The target is cell division protein SepF from Flavonifractor plautii.

Target sequence: MPHDSNIITIYQSRAGKIFIQAPMREQQALDIASLIKEGHIVVLNLERCGSVESQKLLDFISGASYAREYKMNKIAVSTYLIAPPEVAIISLID

Starting minibinder sequence: SIEEIVRRFKEKMGISEGSAMIITVVIDSDGEVNIIVSEEADEEELEDLREFLEELEEAARRQ

Computed backbone of the complex, before any changes:
Amino acid sequence: MPHDSNIITIYQSRAGKIFIQAPMREQQALDIASLIKEGHIVVLNLERCGSVESQKLLDFISGASYAREYKMNKIAVSTYLIAPPEVAIISLID
Amino acid sequence: SIEEIVRRFKEKMGISEGSAMIITVVIDSDGEVNIIVSEEADEEELEDLREFLEELEEAARRQ
């Protein structure tokens, strides 16, 4: 049976500023882009979007990320990490 | 070094090709370490993750 939830757990030694965004509609892309422009680390979860809206969101956020030289990594099913260039990202799965 | 800490942790957890658990380490410019895991960890895995987090944080502060 496929699992209903895509669980992302964040373990922190101190309170961090990782913003988890789970948009349902393409229109929420602007709010997400604002977090990127402010230099925040964003976890984008697309589970609530259909495939067409997911692709549109990804295209928009990819453009906003590229313009700022942000890193964008897939970290789980339908889930992407978006971070400023000075943030180190280490994936334990090669 | 961070690379050595990561390597030892991968071996301890048995993380290899085809593992279902995806672990991503995020170290911000302030040296704060965040570990993002794609699955819920059990109690033993949580202790290993806590130790891993502490080692990474210490290494990040020394750099």
């Amino acid at each position: 049976m496929p699992h209903d939830s895509n669980i992302i757990t964040i373990y922190q030694s101190r309170a961090g500023k990782i913003f988890i965004q789970a948009p349902m509609r393409e229109q929420q892309a602007l709010d997400i882009a604002s977090l990127i422009k402010e230099g925040h680390i964003v976890v984008l979860n697309l589970e609530r979007c259909g495939s067409v809206e997911s692709q549109k969101l990804l295209d928009f956020i990819s453009g906003a990320s590229y313009a700022r030289e942000y890193k964008m990594n897939k970290i789980a099913v339908s889930t992407y990490l978006i971070a400023p260039p000075e943030v180190a990202i280490i994936s334990l799965i090669d | 070094s961070i690379e050595e800490i990561v390597r030892r942790f991968k071996e301890k957890m048995g993380i290899s090709e085809g593992s279902a658990m995806i672990i991503t380490v995020v170290i911000d410019s302030d040296g704060e370490v965040n570990i993002i895991v794609s699955e819920e960890a059990d109690e033993e895995e949580l202790e290993d993750l806590r130790e891993f987090l502490e080692e990474l944080e210490e290494a990040a502060r020394r750099q």

Nothing here rests on measurement; every structure and every effect on binding is a computed prediction.

## Variant 1: M21→W/T24→Y

The M21→W/T24→Y mutant has greatly diminished predicted binding. In the starting binder, loop residue M21 grazes target I93, and T24 on strand 1 rests against target I75. With both enlarged, the binder cannot be placed reliably on the target. The aromatic rings may be too bulky, but neither mutation can be blamed individually. The starting design remains the current lead.

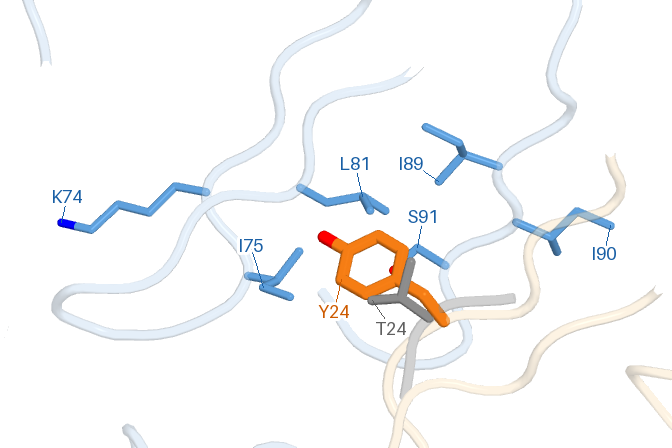
T24→Y near target I75, L81 and I89, with the old side chain gray, the new one orange and target residues blue. Throughout, dashed lines are the polar contacts of just the one model drawn; the text counts only contacts that most of the models share.

## Variant 2: E40→D

The computed verdict on E40→D is reduced binding. This binder loop residue keeps its charge but loses a methylene group, and goes from brushing target I7 to resting against it. Elsewhere, binder V26 loses target L81 and binder L53 loses target S13. Those losses may outweigh the local gain, and E40 stays.

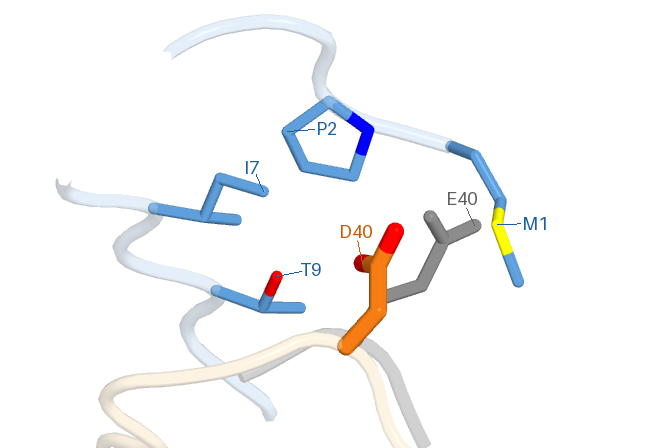
E40→D beside target M1, P2, I7 and T9.

## Variant 3: V37→M

Binding after V37→M is predicted to be weaker. Either residue, on binder strand 2, makes a backbone hydrogen bond with target T9 and lies against target Y11, so the contacts do not explain the loss. One possibility is that β-branched valine supports the strand better than flexible methionine. The current lead keeps V37.

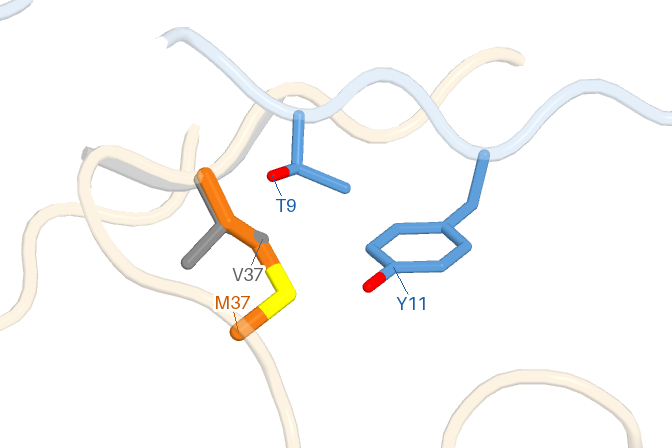
V37→M with target T9 and Y11.

## Variant 4: V6→Y

For the V6→Y variant, modelled binding is far weaker than that of the current lead. V6, on binder helix 1, nestles against the hydrophobic target residues I90 and L92, whereas the tyrosine version yields no trustworthy complex. A space suited to valine probably cannot take a large ring with a polar tip. The mutation is dropped.

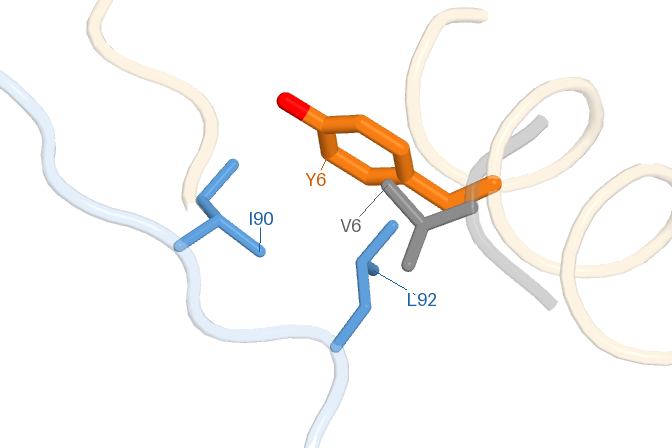
V6→Y next to target I90 and L92.

## Variant 5: I36→P

With I36→P, predicted target binding is sharply diminished. I36 sits on binder strand 2 and contacts target I75; with proline there, the bound arrangement becomes uncertain. Proline lacks an amide hydrogen and restricts the backbone, so it likely distorts a stretch where both neighbours, I35 and V37, hydrogen-bond to the target backbone. I36 is retained.

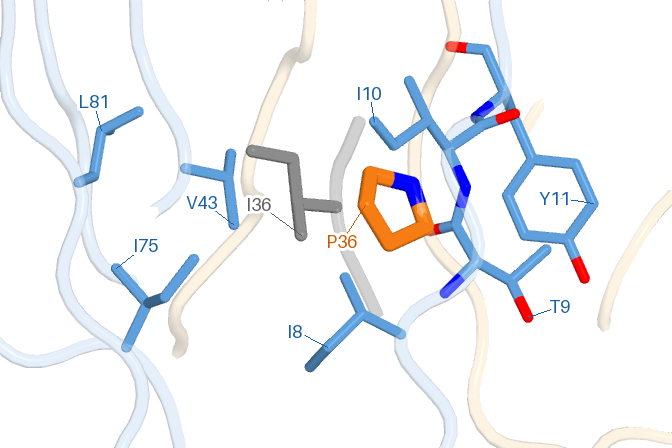
I36→P, laid onto the earlier design's pose, among target I8, T9, I10, Y11 and I75.

## Variant 6: I35→Q

The verdict on I35→Q is greatly reduced predicted binding. I35, also on binder strand 2, pairs its backbone with that of target Y11, but the variant finds no dependable docking position. Glutamine could make the same backbone bond in principle, which suggests that the hydrophobic, β-branched side chain helps hold the strand in place. The current lead is unchanged.

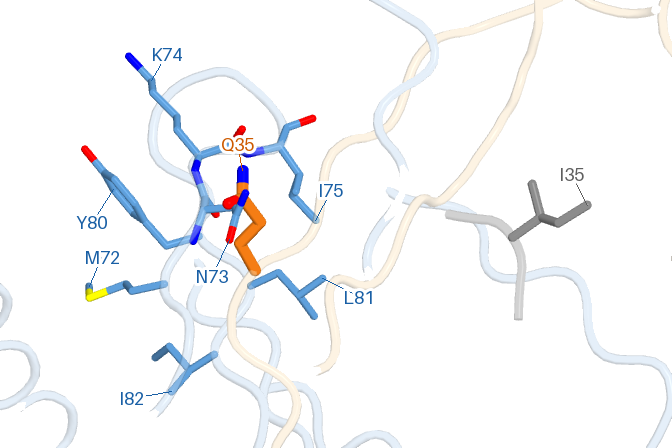
I35→Q, laid onto the earlier design's pose, with target residues including K74, I75, Y80 and L81.

## Variant 7: N34→H

Binding after N34→H is predicted to be stronger. On binder strand 2, histidine preserves asparagine's hydrogen bond to target Q12 and its packing against target Q12 and I18, while binder L53 loses contact with target S13. No new partner accounts for the gain, though a flat ring may cover the same patch more fully than a small amide. This variant becomes the current lead.

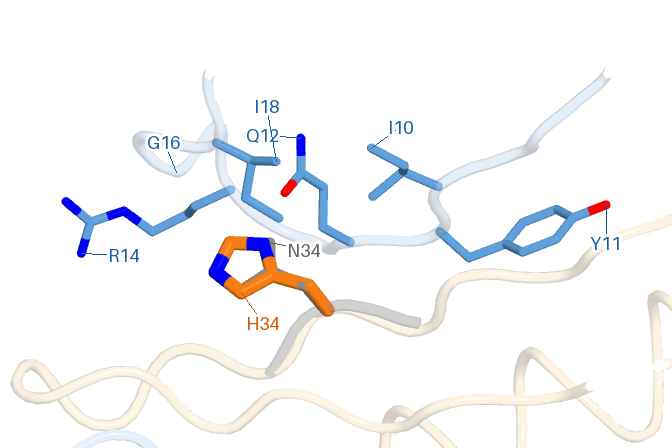
N34→H near target I10, Q12, G16 and I18.

## Variant 8: L53→F

The L53→F variant is expected to bind more weakly than the current lead. L53, on binder helix 2, touches target Q12, and phenylalanine reaches target S13 as well. Wider contact need not mean a better fit: the ring may gain little from these polar residues while being harder to accommodate. L53 stays.

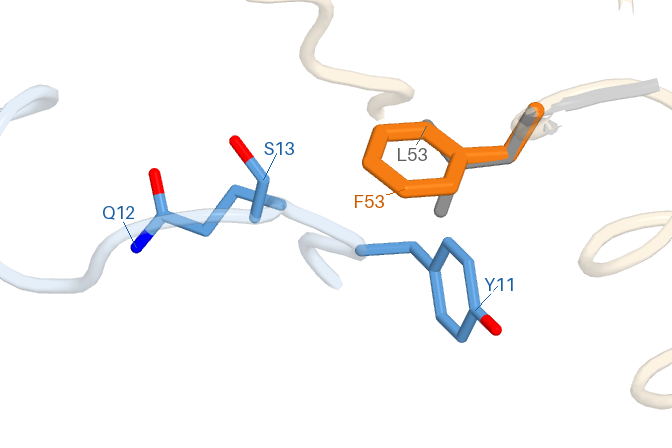
L53→F beside target Y11, Q12 and S13.

## Variant 9: E32→N/H34→F

The E32→N/H34→F mutant shows enhanced predicted binding. Both positions lie on binder strand 2. E32 leans on target R14 and forms a salt bridge with it, whereas N32 sits against target G16. F34 gives up the hydrogen bond to target Q12 but still touches Q12 and I18, and adds target I10 and G16.

Broader nonpolar packing plausibly repays the lost polar interactions, although the two mutations cannot be credited separately. Both pass into the current lead.

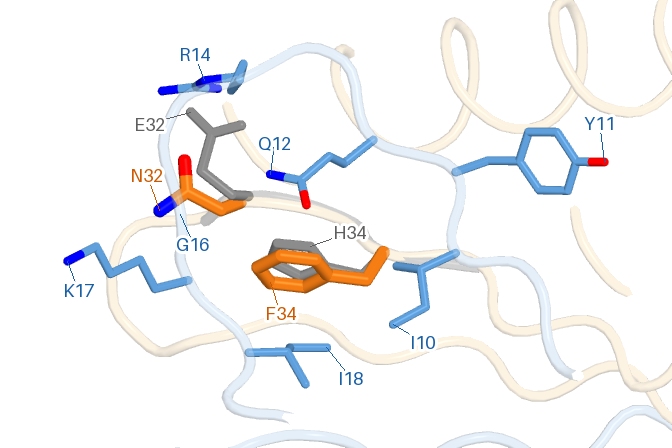
E32→N/H34→F with target I10, Q12, R14, G16 and I18.

## Variant 10: I22→N

The modelled verdict on I22→N is essentially unchanged binding. I22, on binder strand 1, only skims target I75, A76 and I93. Asparagine settles against target I93, while binder V6 loses target I90. With such light contact to begin with, the hydrophobic side chain seems to contribute little. The current lead keeps I22.

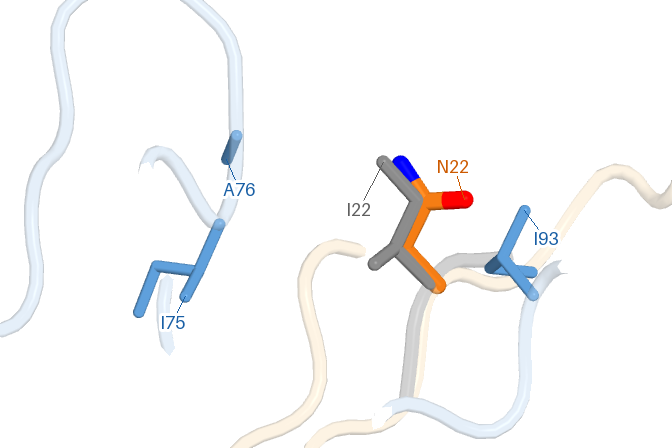
I22→N near target I75, A76 and I93.

## Variant 11: E39→G

Predicted binding after E39→G is stronger. E39, in the binder loop after strand 2, makes only glancing contact with target I7 and T9. Glycine forms a backbone hydrogen bond with target I7, and binder L53 gains contact with target Y11.

Glycine can adopt backbone angles that are costly for other residues, which probably lets the pairing along target Y11 and T9 extend to I7. Removing a side chain can thus add an interaction. G39 joins the current lead.

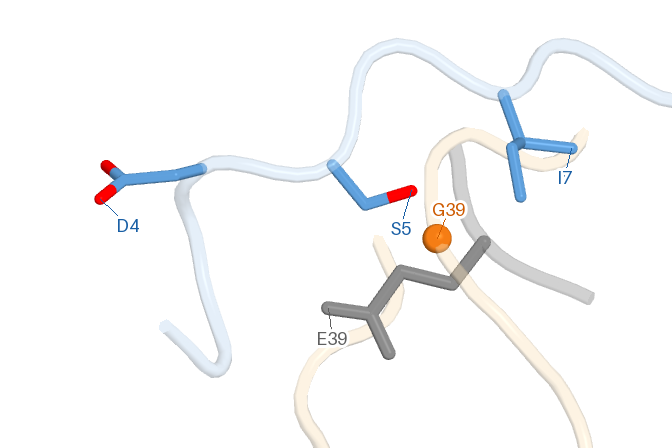
E39→G beside target D4, S5 and I7.

## Variant 12: L53→F

On this background, the L53→F variant has predicted binding on par with that of the current lead. Both helix 2 side chains contact target Y11 and Q12. Binder K10 gains a salt bridge with target D94, binder N32 reaches target S13 and A15, and binder R61 no longer sits near the like-charged target R14. However, binder F34 loses target I10 and binder L46 loses target Y11.

These shifts may cancel, and L53 is kept. The same mutation was unfavorable in variant 8, so its effect appears to depend on the surrounding sequence.

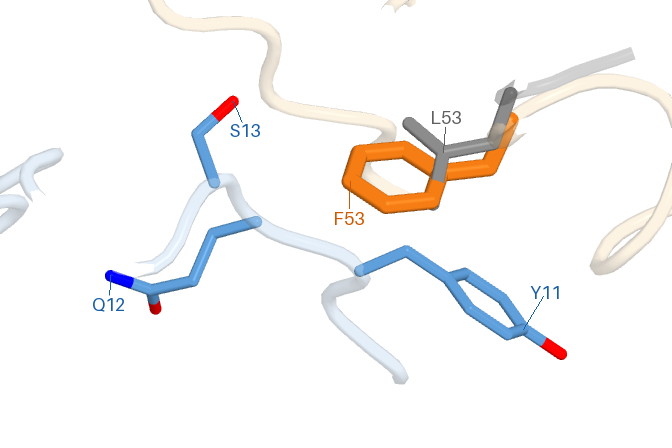
L53→F with target Y11, Q12 and S13.

## Variant 13: I22→N

The I22→N mutant, now carrying G39, again has roughly preserved predicted binding. Either strand 1 residue lies against target I93, and binder K10 gains a salt bridge with target D94. That pair brings no evident net benefit, perhaps because water competes well for surface charges. The mutation is not carried forward.

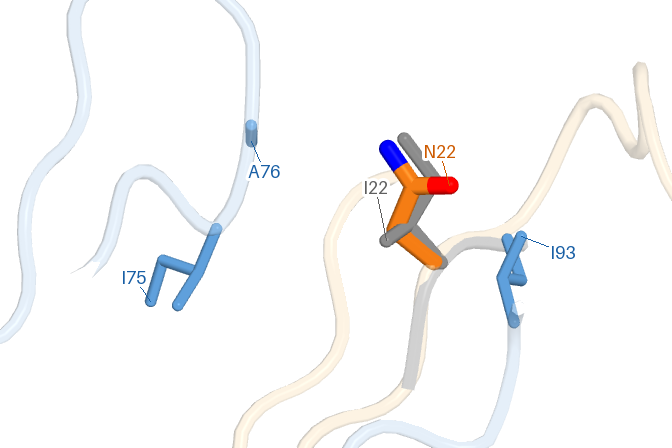
I22→N alongside target I75, A76 and I93.

## Variant 14: S38→L

The verdict on S38→L is little change in computed binding. At the end of binder strand 2, serine lightly brushes target S5, I7, I8, I75 and A76, while leucine makes firmer contact with target I8 and T79. Binder I36 trades target I75 for I18 and L81, binder I22 loses target I93, and binder N32 loses target G16. The larger side chain seems to redistribute packing without improving it, and S38 stays.

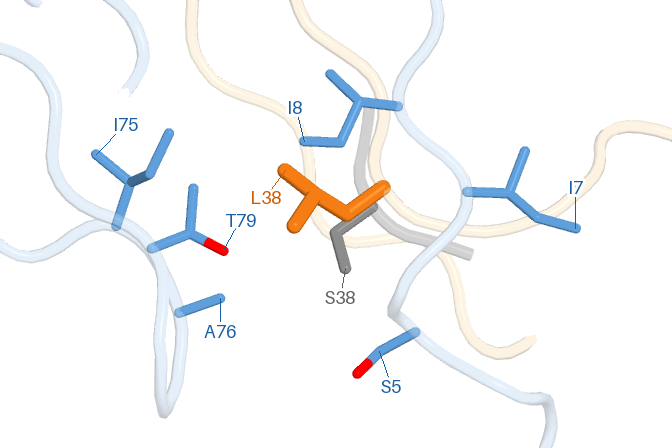
S38→L among target I7, I8, I75, A76 and T79.

## Variant 15: S19→P/T24→V

Binding after S19→P/T24→V is predicted to be far weaker. Binder loop position 19 has no lasting target contact before or after, and position 24 on strand 1 stays against target I75. Binder I36 gains target L81, while binder V6 loses target I90. These modest changes hardly explain so large a drop, and this variant alone cannot divide the blame. Neither mutation is kept.

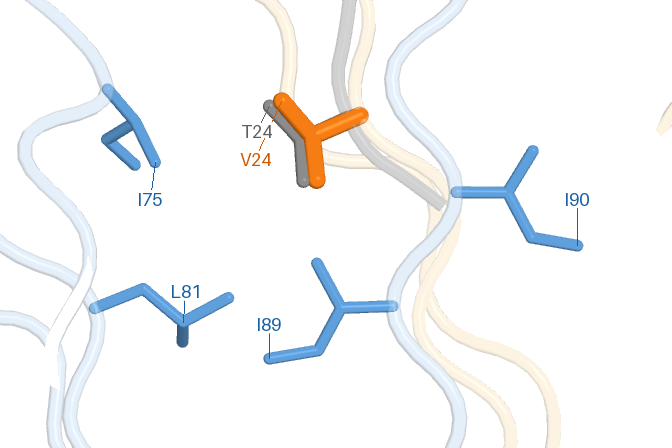
The T24→V mutation of this pair, near target I75, L81, I89 and I90.

## Variant 16: T24→V

With T24→V alone, modelled binding is weaker than that of the current lead. Valine replaces threonine's hydroxyl with a methyl group and still touches target I75, but its surroundings shift. Binder F9 and I23 lose their packing against target L92, I23 picks up target I75 and I93, and binder I22 moves from target I93 to L92.

Threonine may help seat strand 1 in a way that even a similarly sized nonpolar residue does not, so T24 stays. The greater loss in variant 15 suggests that S19→P adds its own penalty, possibly by constraining the loop.

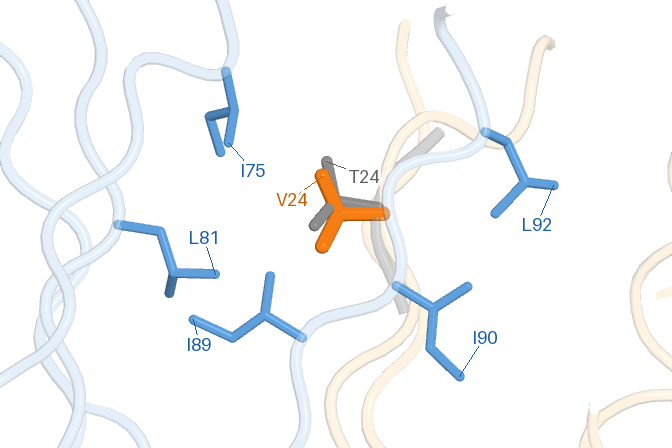
T24→V with target I75, L81, I90 and L92.

## Variant 17: A20→K

In the A20→K mutant, predicted target binding is more or less preserved. Neither alanine nor lysine at this binder loop position contacts the target consistently, so the added charge presumably stays in solvent. The current lead retains A20.

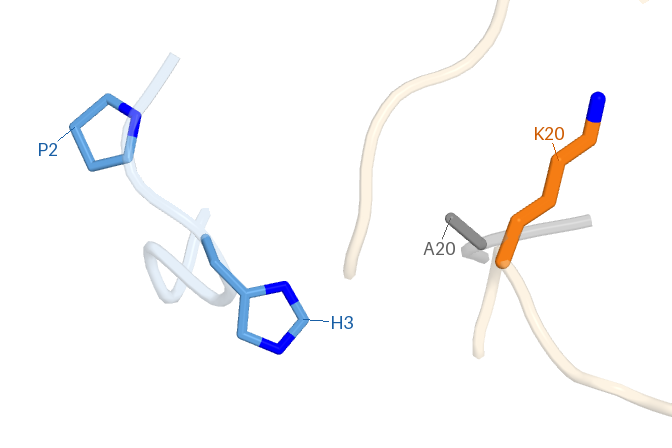
A20→K with target P2 and H3.

## Variant 18: I27→V

The predicted verdict on I27→V is reduced binding. The backbone hydrogen bond from this binder strand 1 position to target A88 survives, and binder I36 even gains target L81, so the contacts offer no clear cause. The smaller side chain might leave a gap in the local packing. I27 is kept.

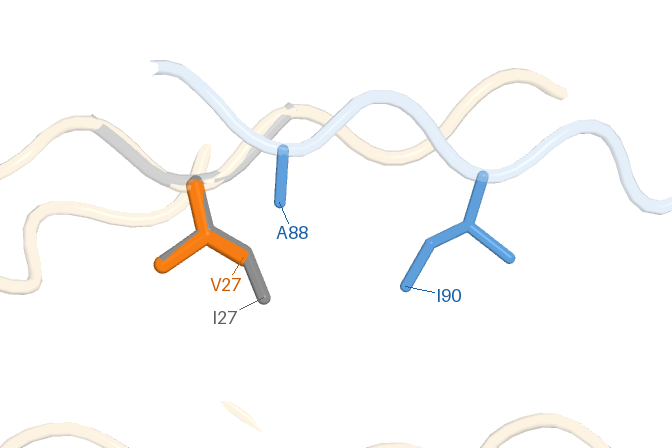
I27→V beside target A88 and I90.

## Variant 19: R50→E

Binding after R50→E is expected to be about the same. This position on binder helix 2 has no persistent target contact with either side chain, which probably explains why reversing its charge matters so little. The current lead stands.

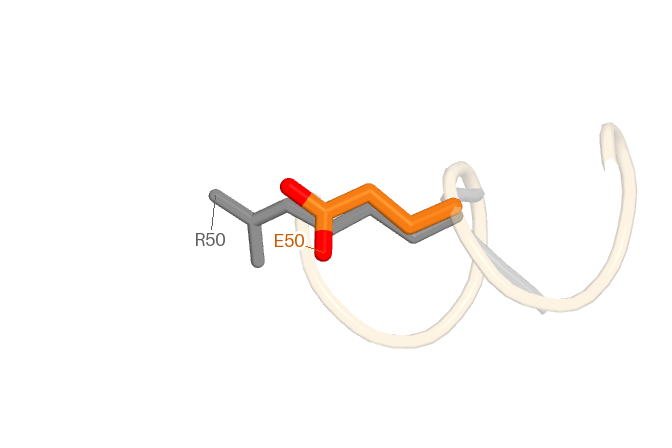
R50→E, with no target residue close enough to be drawn.

## The final design and what SepF favors

The best design overall is variant 11, which differs from the start by E32→N/N34→F/E39→G. Its predicted binding is far better than that of the starting design, and its interface is modelled with confidence.

Final sequence: SIEEIVRRFKEKMGISEGSAMIITVVIDSDGNVFIIVSGEADEEELEDLREFLEELEEAARRQ

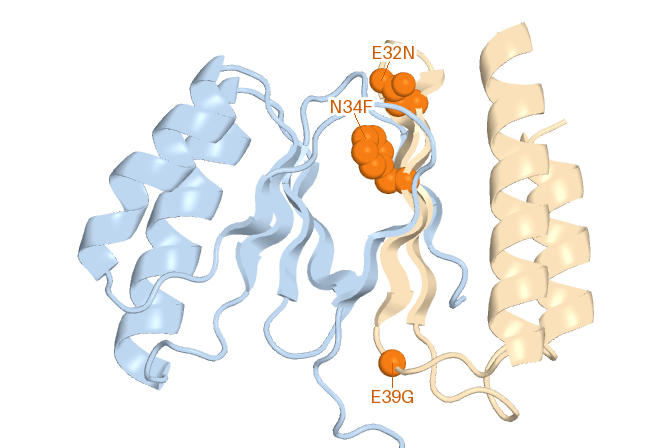
The whole final complex, with the target pale blue, the binder pale orange and the side chains that differ from the start as orange spheres.

The predictions favor a binder that pairs its backbone with two stretches of SepF. Binder I23, V25 and I27 bond to target L92, I90 and A88, while binder I35, V37 and G39 bond to target Y11, T9 and I7. The β-branched residues at binder positions 27, 35, 36 and 37 outperform the replacements tried, as does threonine at 24, and glycine at 39 appears to extend the pairing.

Around this framework, the models favor fitted hydrophobic side chains. Binder V6, F9 and F52 gather around target L92, with compact valine preferred to tyrosine at 6. Binder L46, L49 and L53 cover target Y11, and binder T24 and I36 meet target I75. A ring suits binder position 34, and the best combination tried is phenylalanine there, spread over target I10, Q12 and G16 to I18, with asparagine at 32.

The predictions argue against proline in binder strand 2 and probably at 19, glutamine at 35, methionine at 37, and shortening the side chain at 27 or 40. The mutations tried at binder positions 20, 22, 38, 50 and 53 offer no predicted gain. Above all, the models favor keeping both strands paired with the target and closely packed against it.